# Side-chain recognition between a minibinder and the bacterial beta sliding clamp

Target, the bacterial beta sliding clamp: MKIQGDYFEMVFPRPDYEFPDYRRILPTSFKTILEVNREELLETVNRSLGADKVRLTREDGVLSITGKIGEGNFTHKVNVAGEGEMKATYNPKFLRDALIAMDSELVTIGFVETNSPLQMTPEDGEGEKYLVMPIRDI

Starting minibinder: QVLYSDDHAFLLIITEDGVSAQVDDDGERIEFDEATVIAENVLENVNEDEGASLEIKVEDGINRLTFRKGDDVYVFEYPLNQ

Co-folded model of the target and the binder:
Amino acid sequence: MKIQGDYFEMVFPRPDYEFPDYRRILPTSFKTILEVNREELLETVNRSLGADKVRLTREDGVLSITGKIGEGNFTHKVNVAGEGEMKATYNPKFLRDALIAMDSELVTIGFVETNSPLQMTPEDGEGEKYLVMPIRDI
Amino acid sequence: QVLYSDDHAFLLIITEDGVSAQVDDDGERIEFDEATVIAENVLENVNEDEGASLEIKVEDGINRLTFRKGDDVYVFEYPLNQ
Repeated sequence: MKIQGDYFEMVFPRPDYEFPDYRRILPTSFKTILEVNREELLETVNRSLGADKVRLTREDGVLSITGKIGEGNFTHKVNVAGEGEMKATYNPKFLRDALIAMDSELVTIGFVETNSPLQMTPEDGEGEKYLVMPIRDI
Repeated sequence: QVLYSDDHAFLLIITEDGVSAQVDDDGERIEFDEATVIAENVLENVNEDEGASLEIKVEDGINRLTFRKGDDVYVFEYPLNQ
């Protein structure tokens, strides 16, 4: 416990000791914010797991998941609400694992840019943030 | 061995209590509930039982995440969004 009236406070590294601030790796603004049914998105991602990577594209109000299995290409679409365009490439297994870890009905997707982390947040969670690092599209 | 994001993505889960990471796609998640400010711009998170660490460094407007487990090192860099 802190002892008052002397310099025992120097024994506790409090003045310059900081708890980690993970917020500095979180986006502070988003180009695109979408809302999606978690189970519907998860089902769509599950149908995409045969691909090593998938491209998520939101254009003309539609979220599309595109990938390749062998020589075949697939496109799956899922209903989303919200605003903004997006285009990025992800490992579908990490999308799956993030969605499985939630138990909410809705998920908010925050997108900044193609090579920045994708943020997913469960509607009724305890403030947890899921950051999926994209596969760089170079 | 250093693996960059163009070959290997990873997942972070961030709560008010800490960060968890997953770098392989078989579903194992590593929790980091011990963290040390190494320098003004460097935070290191360690899980000694798993032999893993996550370094978060901010330099010149770039976030750099370095995940280490065993002999593998995964690095992901992206612009600071503020």

All structures and binding outcomes described here came from computation, and none was measured.

1. The first candidate had valine in place of Leu11 and serine in place of Asn41, and its predicted affinity decreased sharply from that of the starting design. Leu11, on the binder's first strand, had rested against the target's Phe94, Asp97, Ala98 and Tyr130, whereas Asn41 only grazed target Arg24. The candidate could not be placed reliably on the clamp. Valine may have been too short for that largely nonpolar patch, although the two edits were not separated.

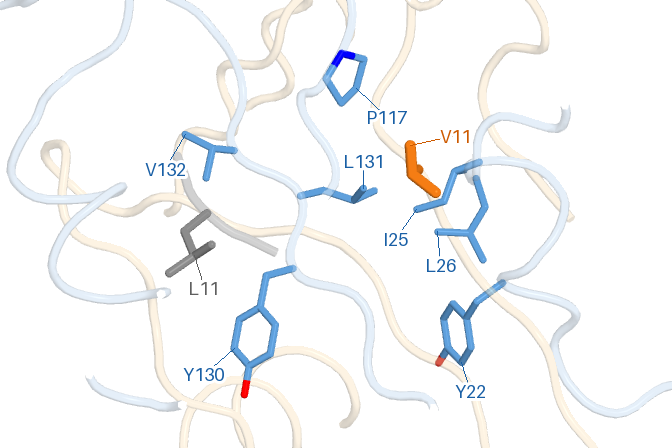
Valine in place of Leu11, overlaid on the earlier pose near target Tyr130, Leu131 and Val132, with the old side chain gray, the new one orange and target residues blue. Here and below, any dashes link polar atoms that lie close in one sampled model; the text goes by what most predictions agree on, which may be fewer bonds.

2. Serine in place of Ala35 was predicted to be tolerated, with no clear gain, so the starting design remained the best design so far. The alanine, in a binder loop, had touched target Pro20. Serine found no lasting partner, and binder Asn81 lost a hydrogen bond to target Thr28, which suggested that neither contact was essential.

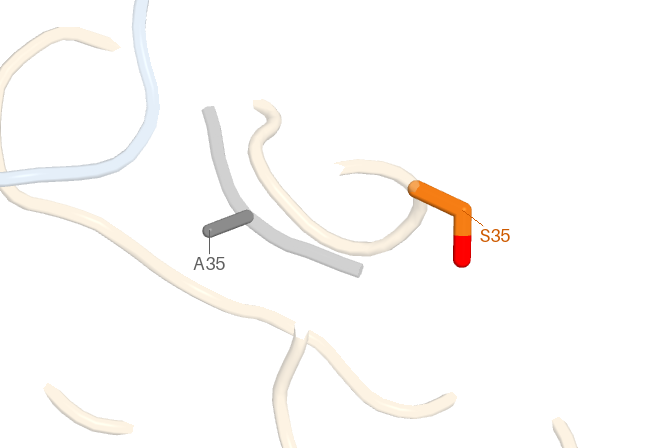
Serine in place of Ala35, with no target residue near enough to be drawn.

3. With tryptophan in place of Ala35, the predicted effect was negative. The large ring lay against target Phe19 instead of Pro20. Elsewhere, binder Asp24 gained a salt bridge to target Lys93, while binder Gln22 lost its hold on target Phe94 and Asp97. Accommodating the ring apparently cost more than the new contacts returned.

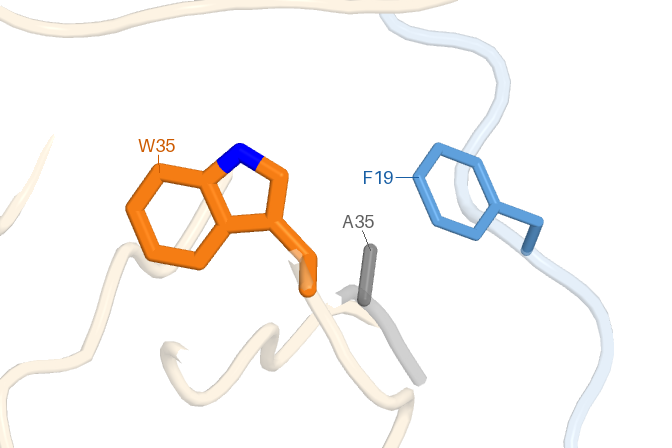
Tryptophan in place of Ala35, beside target Phe19.

4. Asparagine in place of Ile14, together with valine in place of Asn81, was predicted to be severely damaging. Binder Ile14 had sat among the target's Tyr22, Ile25, Leu26 and Leu131, and binder Asn81 had hydrogen-bonded to target Thr28 and Ser29. No dependable complex emerged. Either edit could have been responsible, since one put an amide in a hydrophobic cluster and the other removed an amide from polar partners.

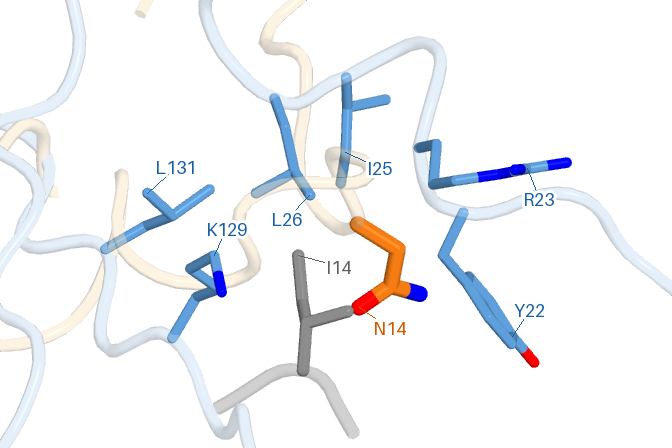
Asparagine in place of Ile14, overlaid on the earlier pose among target Tyr22, Ile25, Leu26 and Leu131.

5. Valine in place of Asn63 was predicted to weaken binding greatly. The asparagine, on the binder's seventh strand, had only brushed target Arg24 and Ile25. Valine made no persistent contact, and the binder adopted a different pose. The small contact that was lost did not explain so large an effect.

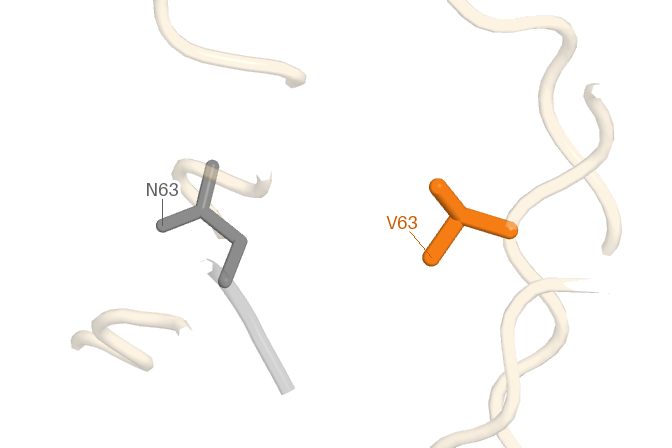
Valine in place of Asn63, with no target residue within drawing distance.

6. Predicted affinity decreased steeply with glutamate in place of Phe76. This ring on the binder's eighth strand had lain against the target's Pro117, Met133 and Pro134, and after the edit the binder's position was uncertain. Proline and methionine offer a carboxylate little compensation for shedding water, so the charge was probably unsuited to this surface.

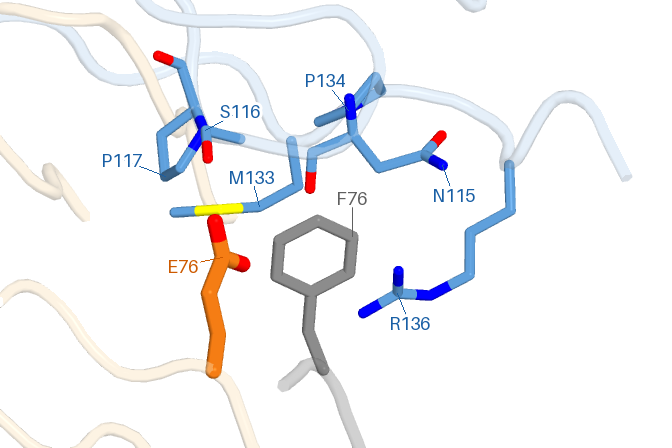
Glutamate in place of Phe76, overlaid on the earlier pose near target Pro117, Met133 and Pro134.

7. This candidate combined phenylalanine in place of Val42 with glutamine in place of Asn63, and was predicted to impair binding severely. Both original binder residues had lightly touched target Arg24, with Asn63 also reaching target Ile25. No reliable bound arrangement was found. Both edits added bulk, but the sparse contacts did not identify a cause.

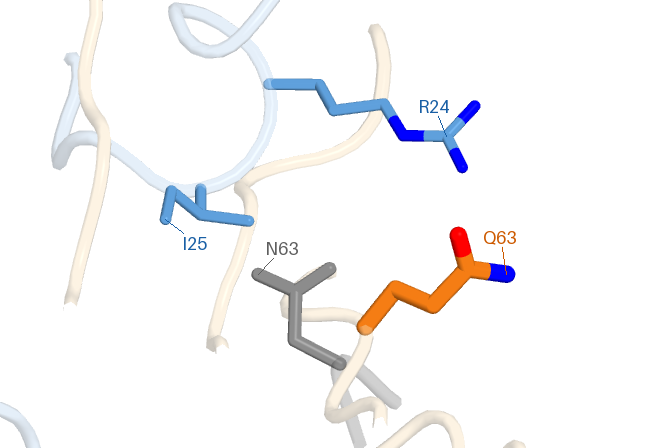
Glutamine in place of Asn63, overlaid on the earlier pose beside target Arg24 and Ile25.

8. Tyrosine in place of Gln82 left predicted affinity essentially unchanged and was not kept. The binder's terminal residue exchanged a glancing contact with target Thr28 for one with Ser29. Binder Phe76 lost contact with target Pro117, and binder Asn81 lost a hydrogen bond to Thr28. The new ring seemed to bury too little surface to matter.

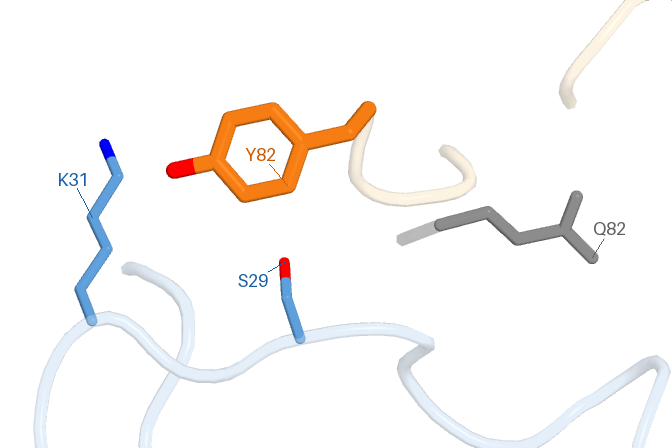
Tyrosine in place of Gln82, near target Ser29 and Lys31.

9. The predicted effect of aspartate in place of Phe32 was strongly negative. Phe32, on the binder's third strand, had made no sustained contact with the clamp, yet the candidate had no well-defined binding position. The interface offered no explanation. The ring may have supported the binder's own fold, a role that a small charged residue would fill poorly.

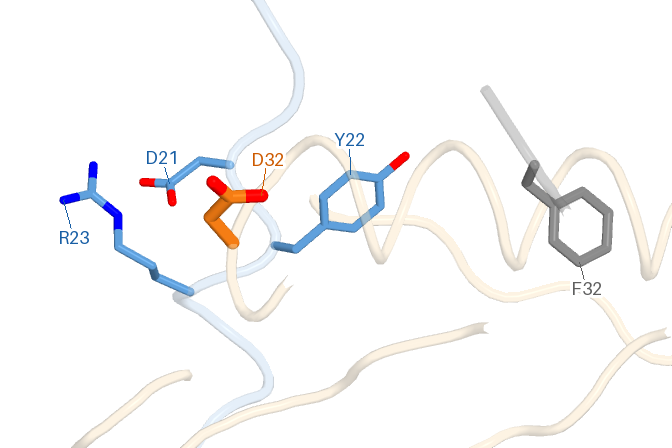
Aspartate in place of Phe32, overlaid on the earlier pose near target Asp21, Tyr22 and Arg23.

10. Phenylalanine in place of Asp24 was predicted to strengthen binding greatly, and this candidate became the best design so far. The aspartate, on the binder's second strand, had scarcely reached target Phe94, whereas the new ring settled against Asn91, Lys93 and Phe94. The pose shifted, bringing binder Ala9 against target Asn91 and binder Val19 against target Ile25, while binder Gln22 lost its hydrogen bond to target Asp97. Covering an aromatic neighbor and the hydrocarbon stem of a lysine probably outweighed that loss.

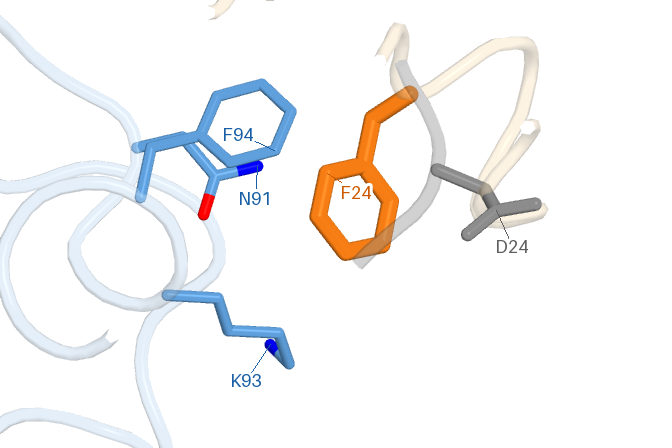
Phenylalanine in place of Asp24, with target Asn91, Lys93 and Phe94.

11. In the design now carrying Phe24, glutamate in place of Val37 was predicted to be highly damaging. The valine, on the binder's fourth strand, had nestled against the target's Tyr17, Glu18 and Phe19. Glutamate instead formed a salt bridge with target Arg24, the pose moved, and binder Leu12 parted from target Met133. The ion pair seemed a poor exchange for the earlier packing.

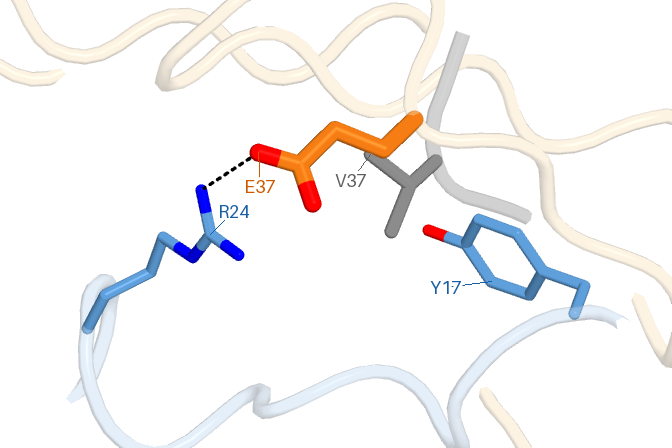
Glutamate in place of Val37, with target Tyr17 and Arg24.

12. Tyrosine in place of Phe76 brought a large decrease in predicted affinity. The binder's phenylalanine had leaned on target Met133 and Pro134, and the tyrosine candidate gave no trustworthy pose, although it differed by only a hydroxyl group. Taken with the glutamate result, this suggested that the position accepted polar groups poorly, whether at the interface or within the binder.

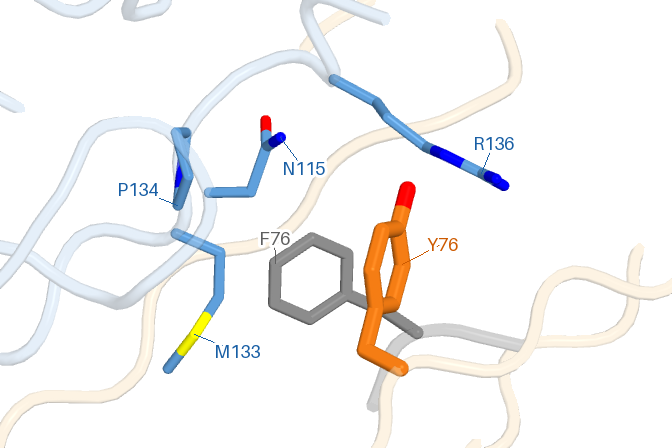
Tyrosine in place of Phe76, overlaid on the earlier pose near target Asn115, Met133 and Pro134.

13. Tryptophan in place of Leu11 was predicted to impair binding greatly. It kept the leucine's contacts with target Phe94 and Tyr130 and added Asp97, Ala98 and Val132. However, binder Ala9 and Phe24 both lost touch with target Asn91. The bulky indole may have wedged the neighboring surfaces apart even as it extended its own reach.

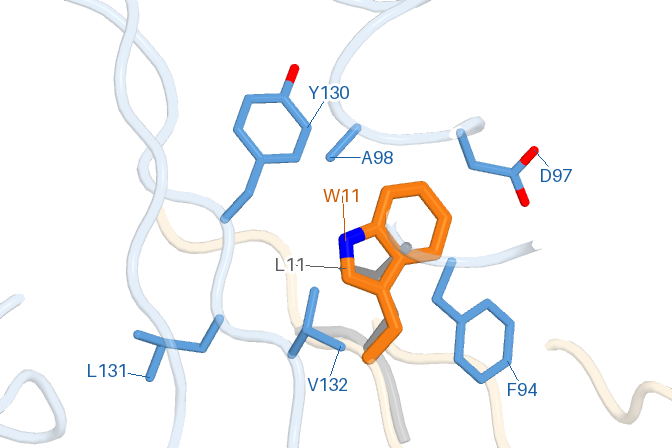
Tryptophan in place of Leu11, among target Phe94, Asp97, Ala98, Tyr130 and Val132.

14. For methionine in place of Leu11 and lysine in place of Leu43, the predicted effect was strongly negative. Binder Leu11 had met target Phe94 and Tyr130, and binder Leu43 had met target Phe19 and Tyr22. The edited binder could not be positioned with confidence. A more flexible chain at one aromatic patch or a charge at the other could each have been the cause.

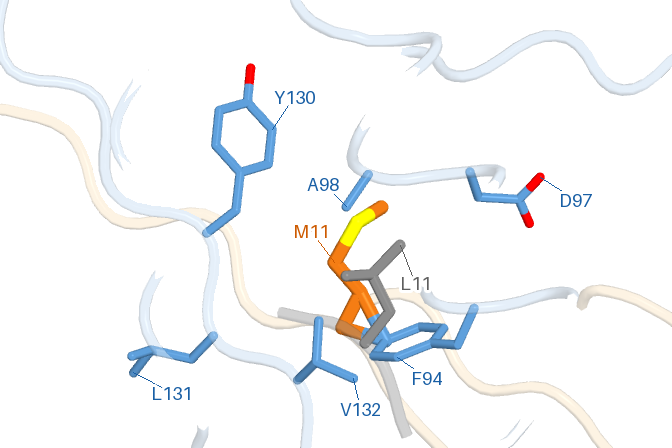
Methionine in place of Leu11, with target Phe94, Asp97, Ala98 and Tyr130.

15. Valine in place of Ile14, combined with leucine in place of Asn63, was predicted to improve binding, and both edits joined Phe24 in the best design so far. Binder Val14 retained the contacts with target Tyr22, Ile25, Leu26 and Leu131, along with the backbone hydrogen bond to Lys129. Binder Leu63 touched target Ile25, as the asparagine had, and also reached Met133, which binder Leu65 and Phe76 no longer contacted. Leucine may have bridged these nonpolar residues in a way that the shorter valine tried earlier at position 63 could not, but neither edit was tested alone.

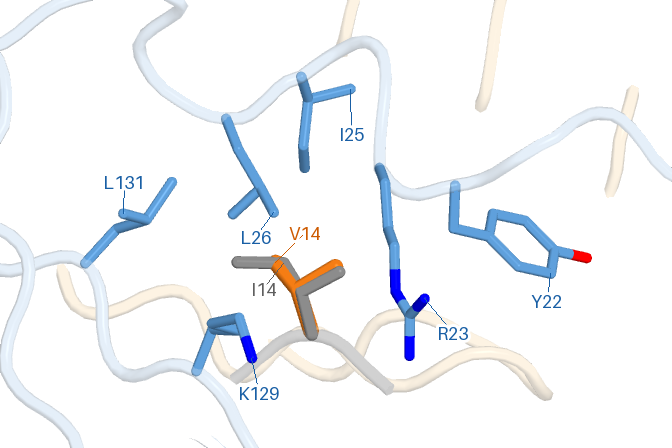
Valine in place of Ile14, among target Tyr22, Ile25, Leu26 and Leu131.

16. A candidate with tryptophan in place of Tyr4 and glutamate in place of Pro79 was predicted to weaken binding drastically. Binder Tyr4 had lain against target Arg136, while binder Pro79 had touched target Glu113 and hydrogen-bonded through its backbone to Ser116. No convincing complex remained. Repulsion between the two glutamates was plausible, as were the loss of proline's rigidity and a poor fit for tryptophan.

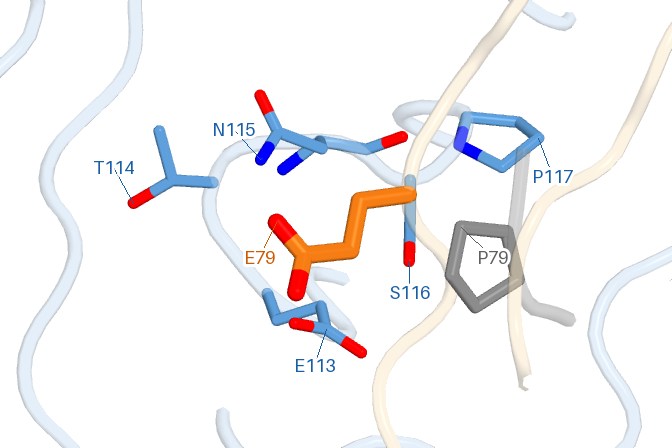
Glutamate in place of Pro79, overlaid on the earlier pose near target Glu113 and Ser116.

17. Predicted affinity decreased with phenylalanine in place of Leu80 and leucine in place of Gln82. Binder Phe80 still met the target's Ile25, Leu26, Pro27 and Pro117, but the backbone hydrogen bonds to Thr28 were gone. Binder residue 82 moved from target Lys31 to Val112, and binder Ile56 lost contact with target Ile25. Together, the edits may have drawn the binder's tail out of its hydrogen-bonding alignment.

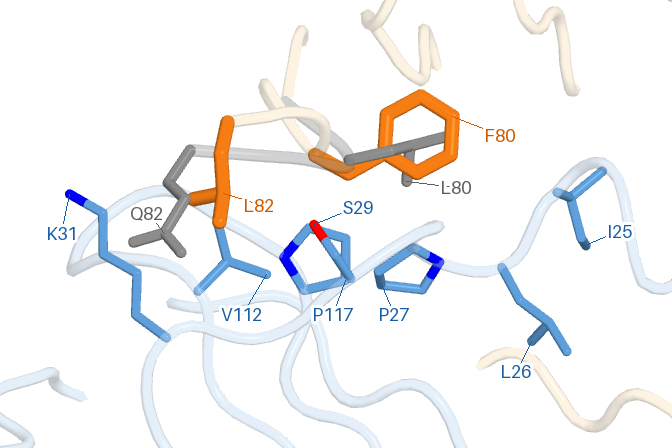
Phenylalanine in place of Leu80 and leucine in place of Gln82, with target Ile25, Pro27, Lys31, Val112 and Pro117.

18. Threonine in place of Val19 and histidine in place of Tyr78 were together predicted to be very damaging. Binder Val19 had rested on target Tyr22 and Ile25, which threonine only skimmed. Binder His78 kept the tyrosine's contacts with target Pro117, Met133 and Pro134 and added a hydrogen bond to the Asn115 backbone. The binder's first strand lost contacts with target Glu128 and Tyr130, so looser packing probably outweighed the polar gains, with each edit's share unknown.

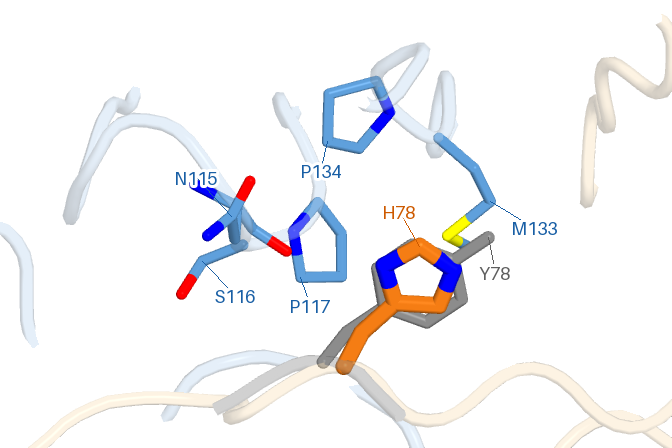
Histidine in place of Tyr78, with target Asn115, Pro117, Met133 and Pro134.

19. Serine in place of Ile38 was predicted to be tolerated, but offered no clear advantage and was not carried forward. Both side chains, on the binder's fourth strand, made only marginal contact with target Tyr17. Size and polarity seemed to matter little here, unlike at the adjacent binder position 37.

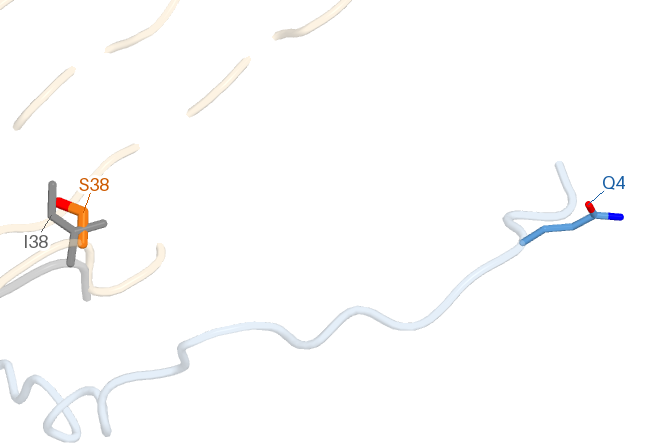
Serine in place of Ile38, near target Gln4.

The best design overall was candidate 15, with phenylalanine in place of Asp24, valine in place of Ile14 and leucine in place of Asn63. Its predicted binding was far better than that of the starting design, and its interface was modelled with confidence.

Final sequence: QVLYSDDHAFLLIVTEDGVSAQVFDDGERIEFDEATVIAENVLENVNEDEGASLEIKVEDGILRLTFRKGDDVYVFEYPLNQ

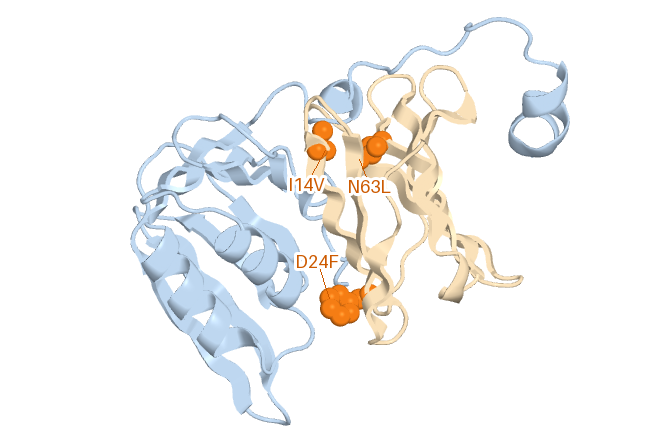
The whole final complex, with the target pale blue, the binder pale orange and the side chains that differ from the start as orange spheres.

The predictions favored a binder whose first strand paired with a strand of the clamp, through backbone hydrogen bonds from binder Phe10, Leu12 and Val14 to target Met133, Leu131 and Lys129. Nonpolar side chains flanked this pairing. The clearest gain came from an aromatic ring at binder position 24, against target Asn91, Lys93 and Phe94. Nearby, leucine remained the preferred residue at binder position 11, although only tryptophan was tried there alone.

Around target Tyr22 and Ile25, the predictions favored aliphatic binder residues: valine or isoleucine at 14, valine at 19, and leucine at 43 and 63, largely on the evidence of paired edits. They also favored keeping binder Val37 against the target loop around Tyr17, binder Tyr78 against target Pro117, Met133 and Pro134, and binder Pro79 and Leu80 with their backbones bonded to target Ser116 and Thr28.

The predictions disfavored acidic residues at binder positions 32, 37 and 76, an added hydroxyl on the ring at 76, valine at 63, and tryptophan at 11 or 35. Serine was tolerated at the peripheral positions 35 and 38. Overall, they favored closely fitting nonpolar side chains, and a new salt bridge, hydrogen bond or larger ring seldom made up for disturbed packing.